# Mutating a nanobody against carbon monoxide dehydrogenase subunit G

The nanobody covers a surface of carbon monoxide dehydrogenase subunit G formed by a helical stretch, a strand and neighbouring loops, where glutamates lie among hydrophobic side chains. All structures and outcomes here are computed, and none comes from an experiment.

Target sequence: MEQSGEYTVSASRERVWEALNDPEVLERCVEGCRSMTVTGEGEFEAVVAAKVGPVKATFTAAIELQDVVAPESYRLQVGVKGGAAGFAKGSAAVQLAECSRDETRLTYHIEGSIGGKLAQIGSRLVQAAARKMAASFFERFAVDIGRSQGV

Starting nanobody: QVQLQESGGGLVQAGGSLTLSCAVSGLTLSRAVVGWFRQAPGKEREFVAAINVRAFLTYYTDSVKGRFTISRDNAKNTVFLQMNSLKPEDTAVYYCAAGRKVYSDYVYRAEEWDYWGQGTQVTVSS

Folding the sequences together gives this model.
């Protein structure tokens, strides 16, 4: 499955980059996130409670950053395990471009595959959940970074 | 309990080099921004350099760019400031500082930093 999107964020590119790499910001912006832990340089582990169609489970995601060009771009490699609920793996490419001093264009492209009971649910429901999660994340992110600038 | 311990200060002639170290305990480098401020006699404490390990970024005040390099050793949980081409104007007490939510917009503001070391004297003679 594949998904792409574009968002304009009212902050400088460096500020957006700093926030995208802050585990406390990520924990607040990922819906259902119970923890976001740094496990090494460019490595994270997230624990997320999520519902995909009829499946409700706690998922563990291992995340590794690759091809980092700060503050412009990186790739994420993600492995997700939900125990009996199934598993997923994927990658995300993230790019930041300056629109102005206080405005950044964020683009992303996500690719992934699923297995186990998640695959049995059907690709339409899994893609819908993924789109909802991505939209929720960036909505929360735009609010979070806007609030931080006002301080 | 977070503690910062500076070392490596001393007396050096203009044009010389020194390396400052900041050993950090109670906080891993990957969870913090760690940096250096300095205070010359009669002046306010001013920002010198910082490293944000999780964001893969370093920050420098303009007067030290190209002369100073900040780096880290994650295994030793230690940050270093390599100071080259030193000038008498670099004479100051150098303080290590750490903060969890210090961003580039506020890195130069001493009040935004949560933890401070005791300081180490750097004296550059002409």
């Amino acid at each position: 499955m594949e998904q792409s999107g574009e968002y304009t964020v009212s902050a400088s590119r460096e500020r957006v980059w700093e926030a995208l790499n802050d585990p406390e910001v990520l924990e607040r912006c990922v819906e259902g996130c119970r923890s976001m832990t740094v496990t090494g340089e460019g490595e994270f582990e997230a624990v997320v409670a999520a519902k995909v169609g009829p499946v409700k489970a706690t998922f563990t995601a291992a995340i590794e950053l690759q091809d980092v060009v700060a503050p412009e771009s990186y790739r994420l490699q993600v492995g997700v395990k939900g125990g009996a609920a199934g598993f997923a793996k994927g990658s995300a490419a993230v790019q930041l471009a300056e629109c102005s001093r206080d405005e950044t264009r964020l683009t992303y492209h996500i690719e992934g595959s699923i297995g186990g009971k998640l695959a049995q649910i059907g690709s339409r429901l899994v893609q819908a959940a993924a789109r909802k999660m991505a939209a929720s994340f960036f909505e929360r992110f735009a609010v979070d970074i806007g609030r931080s600038q006002g301080v | 309990q977070v503690q910062l311990q500076e070392s490596g200060g001393g007396l050096v002639q203009a044009g010389g080099s020194l390396t400052l170290s900041c050993a950090v305990s109670g906080l891993t480098l990957s969870r913090a921004v760690v940096g250096w401020f300095r205070q010359a006699p009669g002046k306010e404490r001013e920002f010198v350099a910082a490293i944000n390990v999780r964001a893969f970024l370093t920050y420098y005040t303009d007067s030290v760019k190209g002369r100073f390099t900040i780096s880290r050793d994650n295994a030793k949980n230690t940050v270093f400031l390599q100071m080259n081409s030193l000038k008498p104007e670099d004479t100051a007490v150098y303080y290590c500082a750490a903060g969890r939510k210090v961003y580039s917009d506020y890195v130069y503001r001493a009040e935004e930093w949560d933890y401070w070391g005791q300081g180490t004297q750097v004296t550059v003679s002409s």

Numbering is sequential along each chain rather than by an antibody scheme. Every mutation is in the nanobody, and each mutant is built from and compared with the incumbent, the best design so far.

## Serine in place of Tyr59, aspartate in place of Ser104

Tyr59 in CDR2 hydrogen-bonds to the target's Glu18, and Ser104 in CDR3 to its Glu14 and Glu18. What happens when both change?

Prediction: The mutant scores far below the incumbent, with no reliable binding pose. Aspartate probably repels the glutamates, and serine may be too short to replace tyrosine, but the effects cannot be separated.

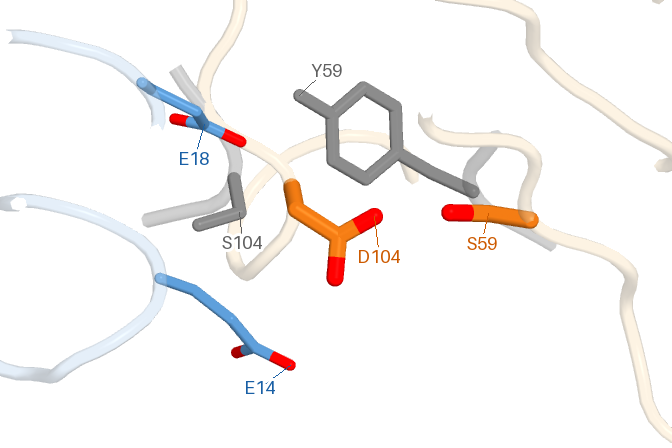
Positions 59 and 104 near the target's Glu14 and Glu18, with old side chains gray, new ones orange and target residues blue. Dashes in these pictures mark polar contacts in a single prediction; a bond that most other predictions lack is treated as absent in the text.

## Glutamine in place of Arg54

Arg54 in CDR2 rests against the target's Asn21 and forms a salt bridge with its Asp22. How does a neutral side chain compare?

Prediction: It ranks about the same, and arginine stays. Gln54 hydrogen-bonds to the backbone of Asn21 and leans on the target's Pro23, which may offset the lost salt bridge.

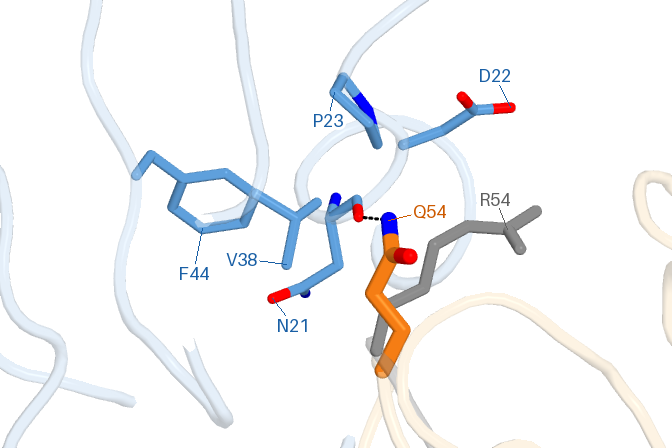
Glutamine in place of Arg54, beside the target's Asn21, Asp22 and Pro23.

## Glutamate in place of Phe56, tryptophan in place of Tyr59

Phe56 in CDR2 lies against the target's Glu41, Gly42 and Val68, while Tyr59 bonds to its Glu18. How does this pair of mutations fare?

Prediction: The mutant is predicted to bind more weakly. Glu56 puts a negative charge near Glu41, and Trp59 touches Glu18 without a hydrogen bond. The binder also loses polar contacts to Asp22 and Glu41. Trading a hydrophobic ring for repulsion is a plausible cause, though tryptophan may contribute.

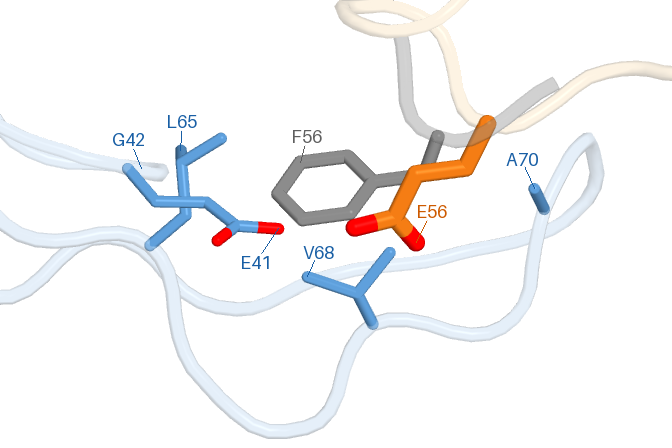
Glutamate in place of Phe56, with the target's Glu41, Gly42 and Val68.

## Lysine in place of Arg100

Arg100 in CDR3 forms a salt bridge with the target's Glu24. Does the kind of positive side chain matter?

Prediction: The ranking is essentially unchanged, and arginine stays. Lys100 makes no lasting contact with the target, so the bridge seems dispensable, perhaps because the binder's Lys101 also pairs with Glu24.

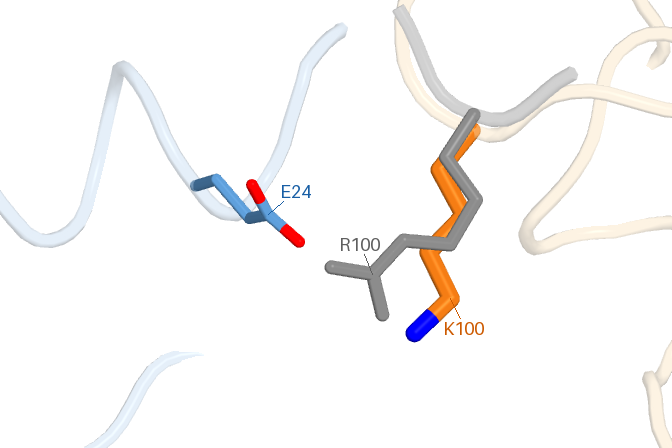
Lysine in place of Arg100, near the target's Glu24.

## Lysine in place of Leu57

Leu57 in CDR2 nestles among the target's Glu14, Trp17, Glu18 and Ala70. What does a positive charge do here?

Prediction: It is expected to reduce affinity sharply, and no dependable pose emerges. Despite the nearby glutamates, this spot probably needs a fitted hydrophobic group, and burying a charge is costly.

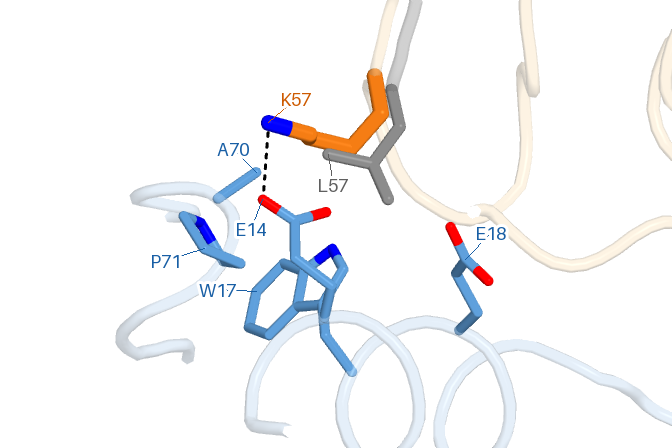
Lysine in place of Leu57, among the target's Glu14, Trp17, Glu18 and Ala70.

## Glutamine in place of Asn52, lysine in place of Tyr59

Asn52 in CDR2 only grazes the target's Glu18, to which Tyr59 hydrogen-bonds. What follows from changing them together?

Prediction: The mutant scores level with the incumbent and is not kept. The longer Gln52 takes over bonding to Glu18, and Lys59 forms a salt bridge with the target's Glu14. The binder's Tyr103 loses its bond to Asp22, so gains and losses may cancel.

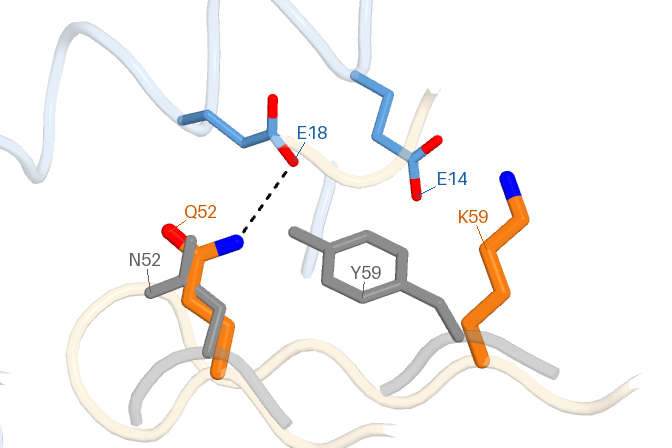
Glutamine at 52 and lysine at 59, with the target's Glu14 and Glu18.

## Phenylalanine in place of Leu57

Leu57 sits against the target's Trp17 and its neighbours. How does a larger hydrophobic side chain compare?

Prediction: This mutant ranks far worse and cannot be placed on the target with confidence. Hydrophobicity alone seems insufficient, and the rigid ring may not fit leucine's space.

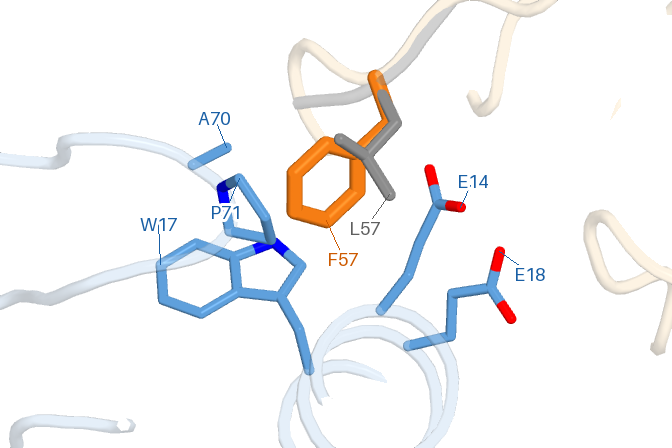
Phenylalanine in place of Leu57, overlaid on the incumbent's pose near the target's Trp17, Glu18 and Ala70.

## Tyrosine in place of Ser30

Ser30 in CDR1 just brushes the target's Val38. What does an aromatic ring do there?

Prediction: It is expected to enhance affinity, and the mutant becomes the incumbent. Tyr30 lies along the target's Val38, Thr39, Gly40 and Glu41, while the binder's Arg31 gains a hydrogen bond to the Val38 backbone. Arg54 loses some contact with Asn21 and Asp22, but the newly covered surface probably outweighs that.

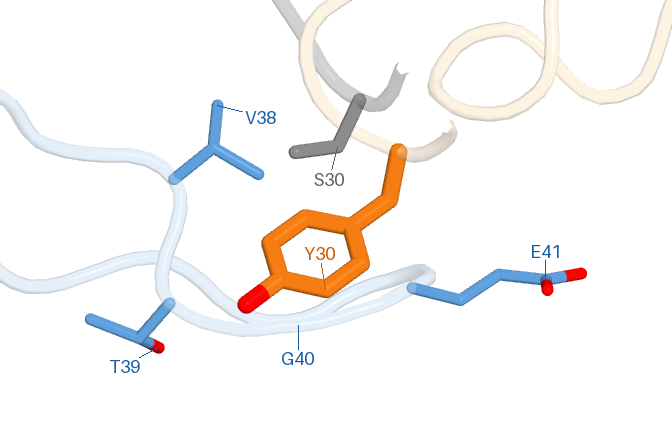
Tyrosine in place of Ser30, with the target's Val38 through Glu41.

## Alanine in place of Gly99

Gly99 in CDR3 has no stable contact with the target. Does adding a methyl group matter?

Prediction: The mutant scores above the incumbent and replaces it. Ala99 stays out of contact too, but the binder's Lys101 now forms a salt bridge with the target's Asp22. Alanine is less flexible than glycine and may steady the loop in a useful shape.

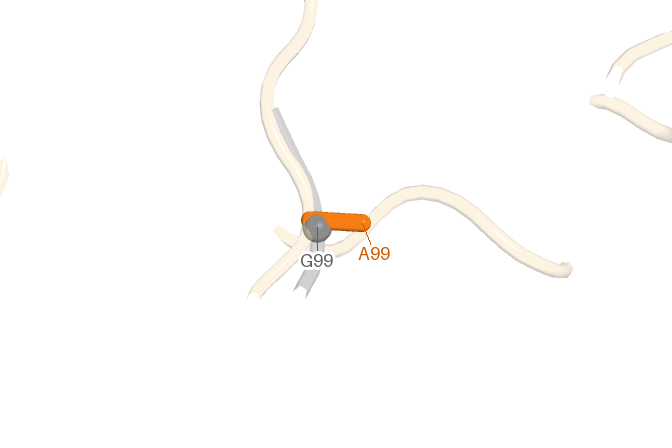
Alanine in place of Gly99, with no target residue close enough to draw.

## Tyrosine in place of Arg54, leucine in place of Tyr103

Arg54 now bonds to the backbone of the target's Asn21 and touches Pro23. Tyr103 in CDR3 lies against the target's Arg15 and Glu18 and hydrogen-bonds to Asp22. What if both are replaced?

Prediction: Much weaker binding is predicted. Tyr54 keeps only the Pro23 contact, and Leu103 scarcely reaches Arg15 and Glu18. Lost hydrogen bonds and looser packing probably matter, though neither mutation can be singled out.

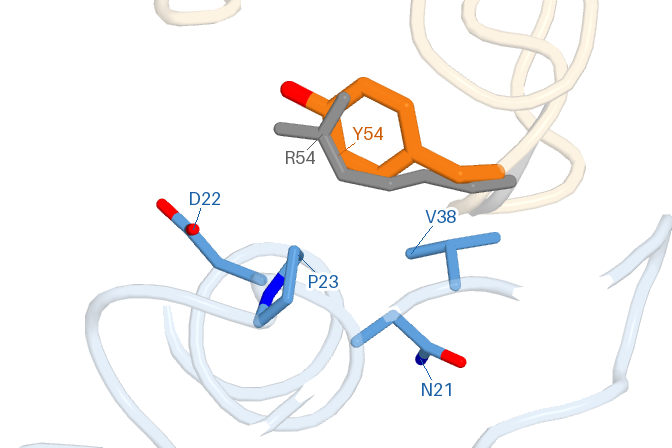
Tyrosine in place of Arg54, beside the target's Asn21, Asp22 and Pro23.

## Glycine in place of Ser104

Ser104 bonds to the target's Glu14 and Glu18 through its hydroxyl, and to Glu18 through its backbone. What does removing the side chain do?

Prediction: The mutant ranks worse, so serine stays. Gly104 keeps only the backbone bond, and the binder's Lys101 loses some contact with Asp22. The missing hydroxyl or a looser loop could account for the decline in this setting.

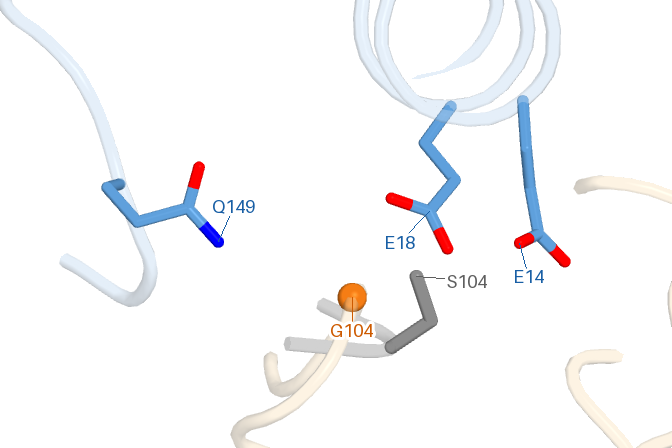
Glycine in place of Ser104, near the target's Glu14 and Glu18.

## Tyrosine in place of Leu57

Leu57 still touches the target's Glu14, Trp17, Glu18 and Ala70. How does a ring bearing a hydroxyl fare?

Prediction: It scores below the incumbent. Tyr57 contacts the target's Glu14, Ala70 and Pro71 but leaves Trp17 and Glu18, suggesting that the ring cannot settle where leucine does.

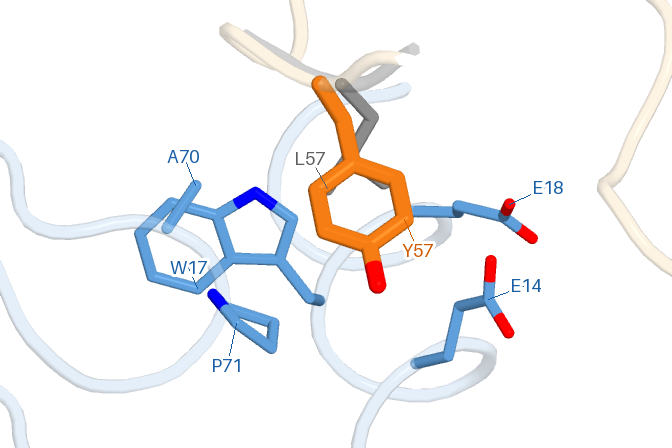
Tyrosine in place of Leu57, with the target's Glu14, Trp17, Ala70 and Pro71.

## Asparagine in place of Leu57, phenylalanine in place of Tyr103

Leu57 covers the target's Trp17, and Tyr103 bonds to its Asp22. What comes of making the first polar and the second nonpolar?

Prediction: The mutant ranks far worse, and its pose is uncertain. Asparagine offers little hydrophobic surface, and phenylalanine lacks the hydroxyl for Asp22. Either or both could be responsible.

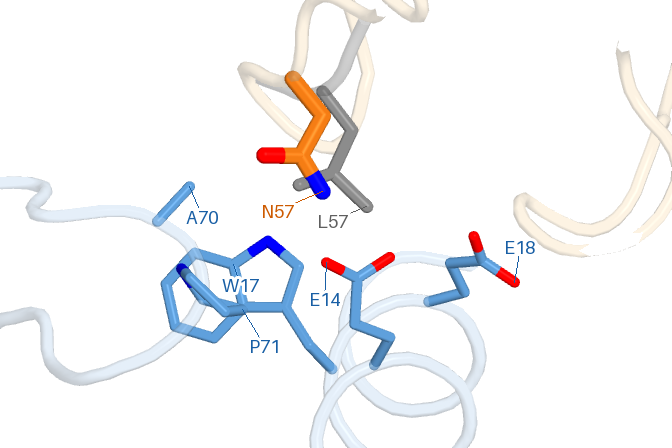
Asparagine in place of Leu57, near the target's Trp17, Glu18 and Ala70.

## Isoleucine in place of Leu57, threonine in place of Tyr103

Leu57 and Tyr103 both rest on the target's Glu18, with Leu57 also against Trp17 and Tyr103 against Arg15. How do beta-branched replacements compare?

Prediction: Together they are expected to reduce affinity. Ile57 retains only Trp17, Thr103 hardly meets Glu18, and the binder's Ser104 loses its bond to Glu14. Both replacements appear to cover less of the helix.

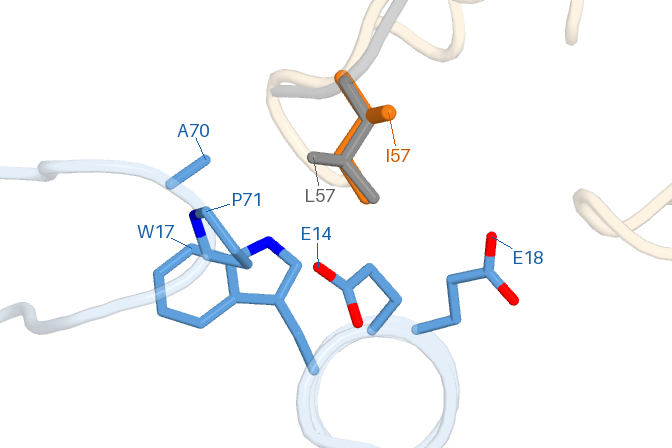
Isoleucine in place of Leu57, with the target's Glu14, Trp17 and Glu18.

## Glycine in place of Ser104, threonine in place of Tyr108

Ser104 bonds to the target's Glu14 and Glu18, while Tyr108 in CDR3 makes no persistent target contact. What happens when both shrink?

Prediction: The mutant is predicted to bind more tightly and becomes the incumbent. Gly104 keeps the backbone bond to Glu18, Thr108 stays off the target, and the binder's Asp105 comes near the like-charged Glu14. These contacts do not explain the gain. Since glycine alone ranks worse, threonine makes the difference in this pairing, perhaps by altering the loop's shape.

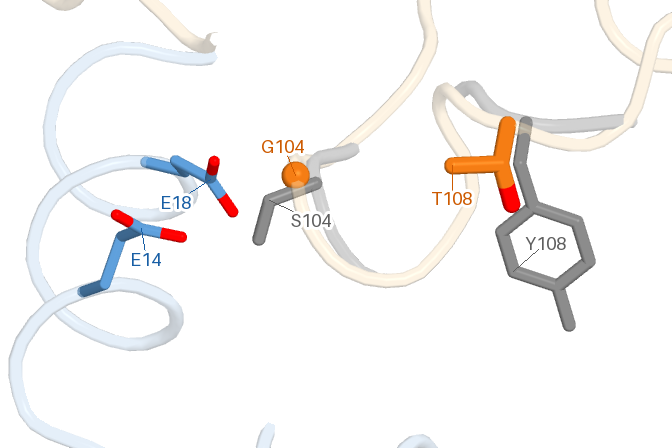
Glycine at 104 and threonine at 108, with the target's Glu14 and Glu18.

## Isoleucine in place of Leu57

In the new incumbent, Leu57 rests on the target's Trp17 and Glu18. How does its isomer do on its own?

Prediction: The mutant scores below the incumbent, and leucine stays. Ile57 touches the target's Glu14 instead. With size and hydrophobicity nearly equal, the position of the branch probably decides the fit.

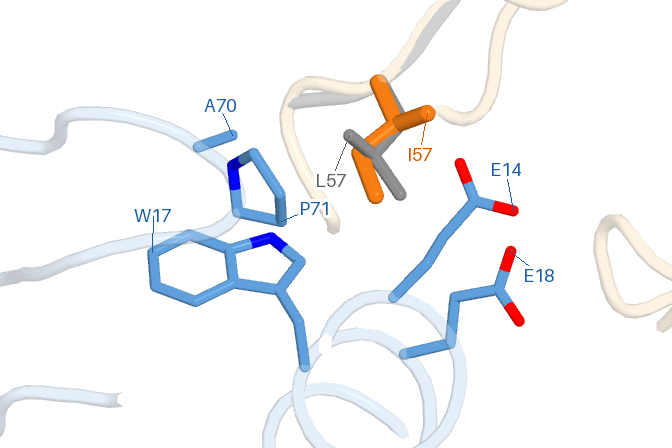
Isoleucine in place of Leu57, near the target's Glu14, Trp17 and Glu18.

## Aspartate in place of Arg54, isoleucine in place of Gly104

Arg54 touches the target's Asn21 and Pro23 and bonds to the Asn21 backbone, while Gly104 bonds to its Glu18. What do an acid and a bulkier side chain do together?

Prediction: The mutant ranks much worse, and the pose shifts. Asp54 only skims Asn21 and Pro23, while Ile104 presses against Glu14 and Glu18 and keeps the backbone bond. The binder's Tyr30 and Arg31 lose part of their hold on the strand. Repulsion near the target's Asp22, crowding at 104, or both may displace the nanobody.

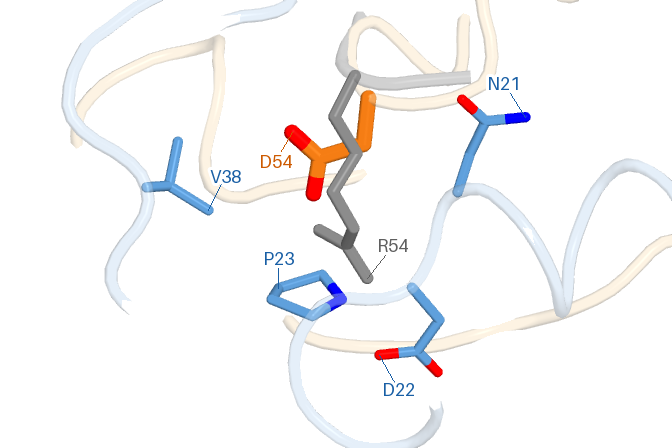
Aspartate in place of Arg54, beside the target's Asn21, Asp22 and Pro23.

## The resulting design

The best design carries tyrosine in place of Ser30, alanine in place of Gly99, glycine in place of Ser104 and threonine in place of Tyr108. It ranks far better than the start, and its interface is predicted with confidence.

Final nanobody: QVQLQESGGGLVQAGGSLTLSCAVSGLTLYRAVVGWFRQAPGKEREFVAAINVRAFLTYYTDSVKGRFTISRDNAKNTVFLQMNSLKPEDTAVYYCAAARKVYGDYVTRAEEWDYWGQGTQVTVSS

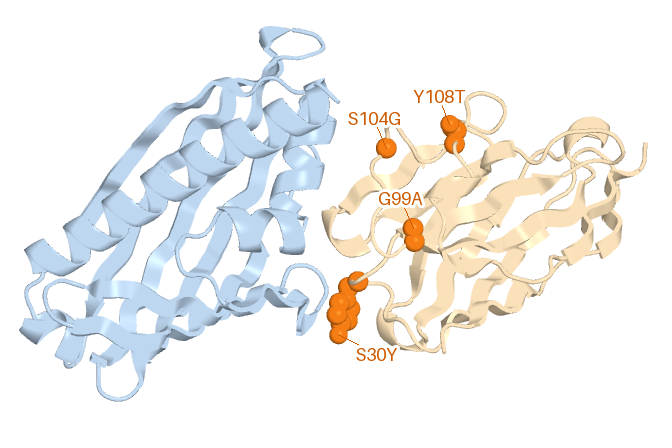
The whole complex, with the target pale blue, the binder pale orange and side chains that differ from the start as orange spheres.

## What does this target want from a binder?

The predictions favor hydrophobic side chains that fit closely: leucine at 57 against the target's Trp17 and Glu18, and tyrosine at 30 along Val38 to Glu41. They also support keeping Phe56 by the target's Val68 and Tyr103 across Arg15, Glu18 and Asp22, although these change only in double mutants.

Around these, the modelled interface answers the target's acids with donors and positive charges. The binder's Tyr59 and the backbone at 104 meet Glu18, Lys101 pairs with Asp22 and Glu24, and the framework's Arg72 and Asn74 hold Glu41. Position 54 accepts arginine or glutamine, either of which can reach the Asn21 backbone. Away from the target, CDR3 does better with alanine at 99, and with glycine at 104 when threonine accompanies it at 108.

The predictions argue against replacing Leu57, even with its isomer, and against glycine at 104 on its own. They also caution against acids at 54, 56 or 104, which face an already negative surface and rank worse in each pairing tried.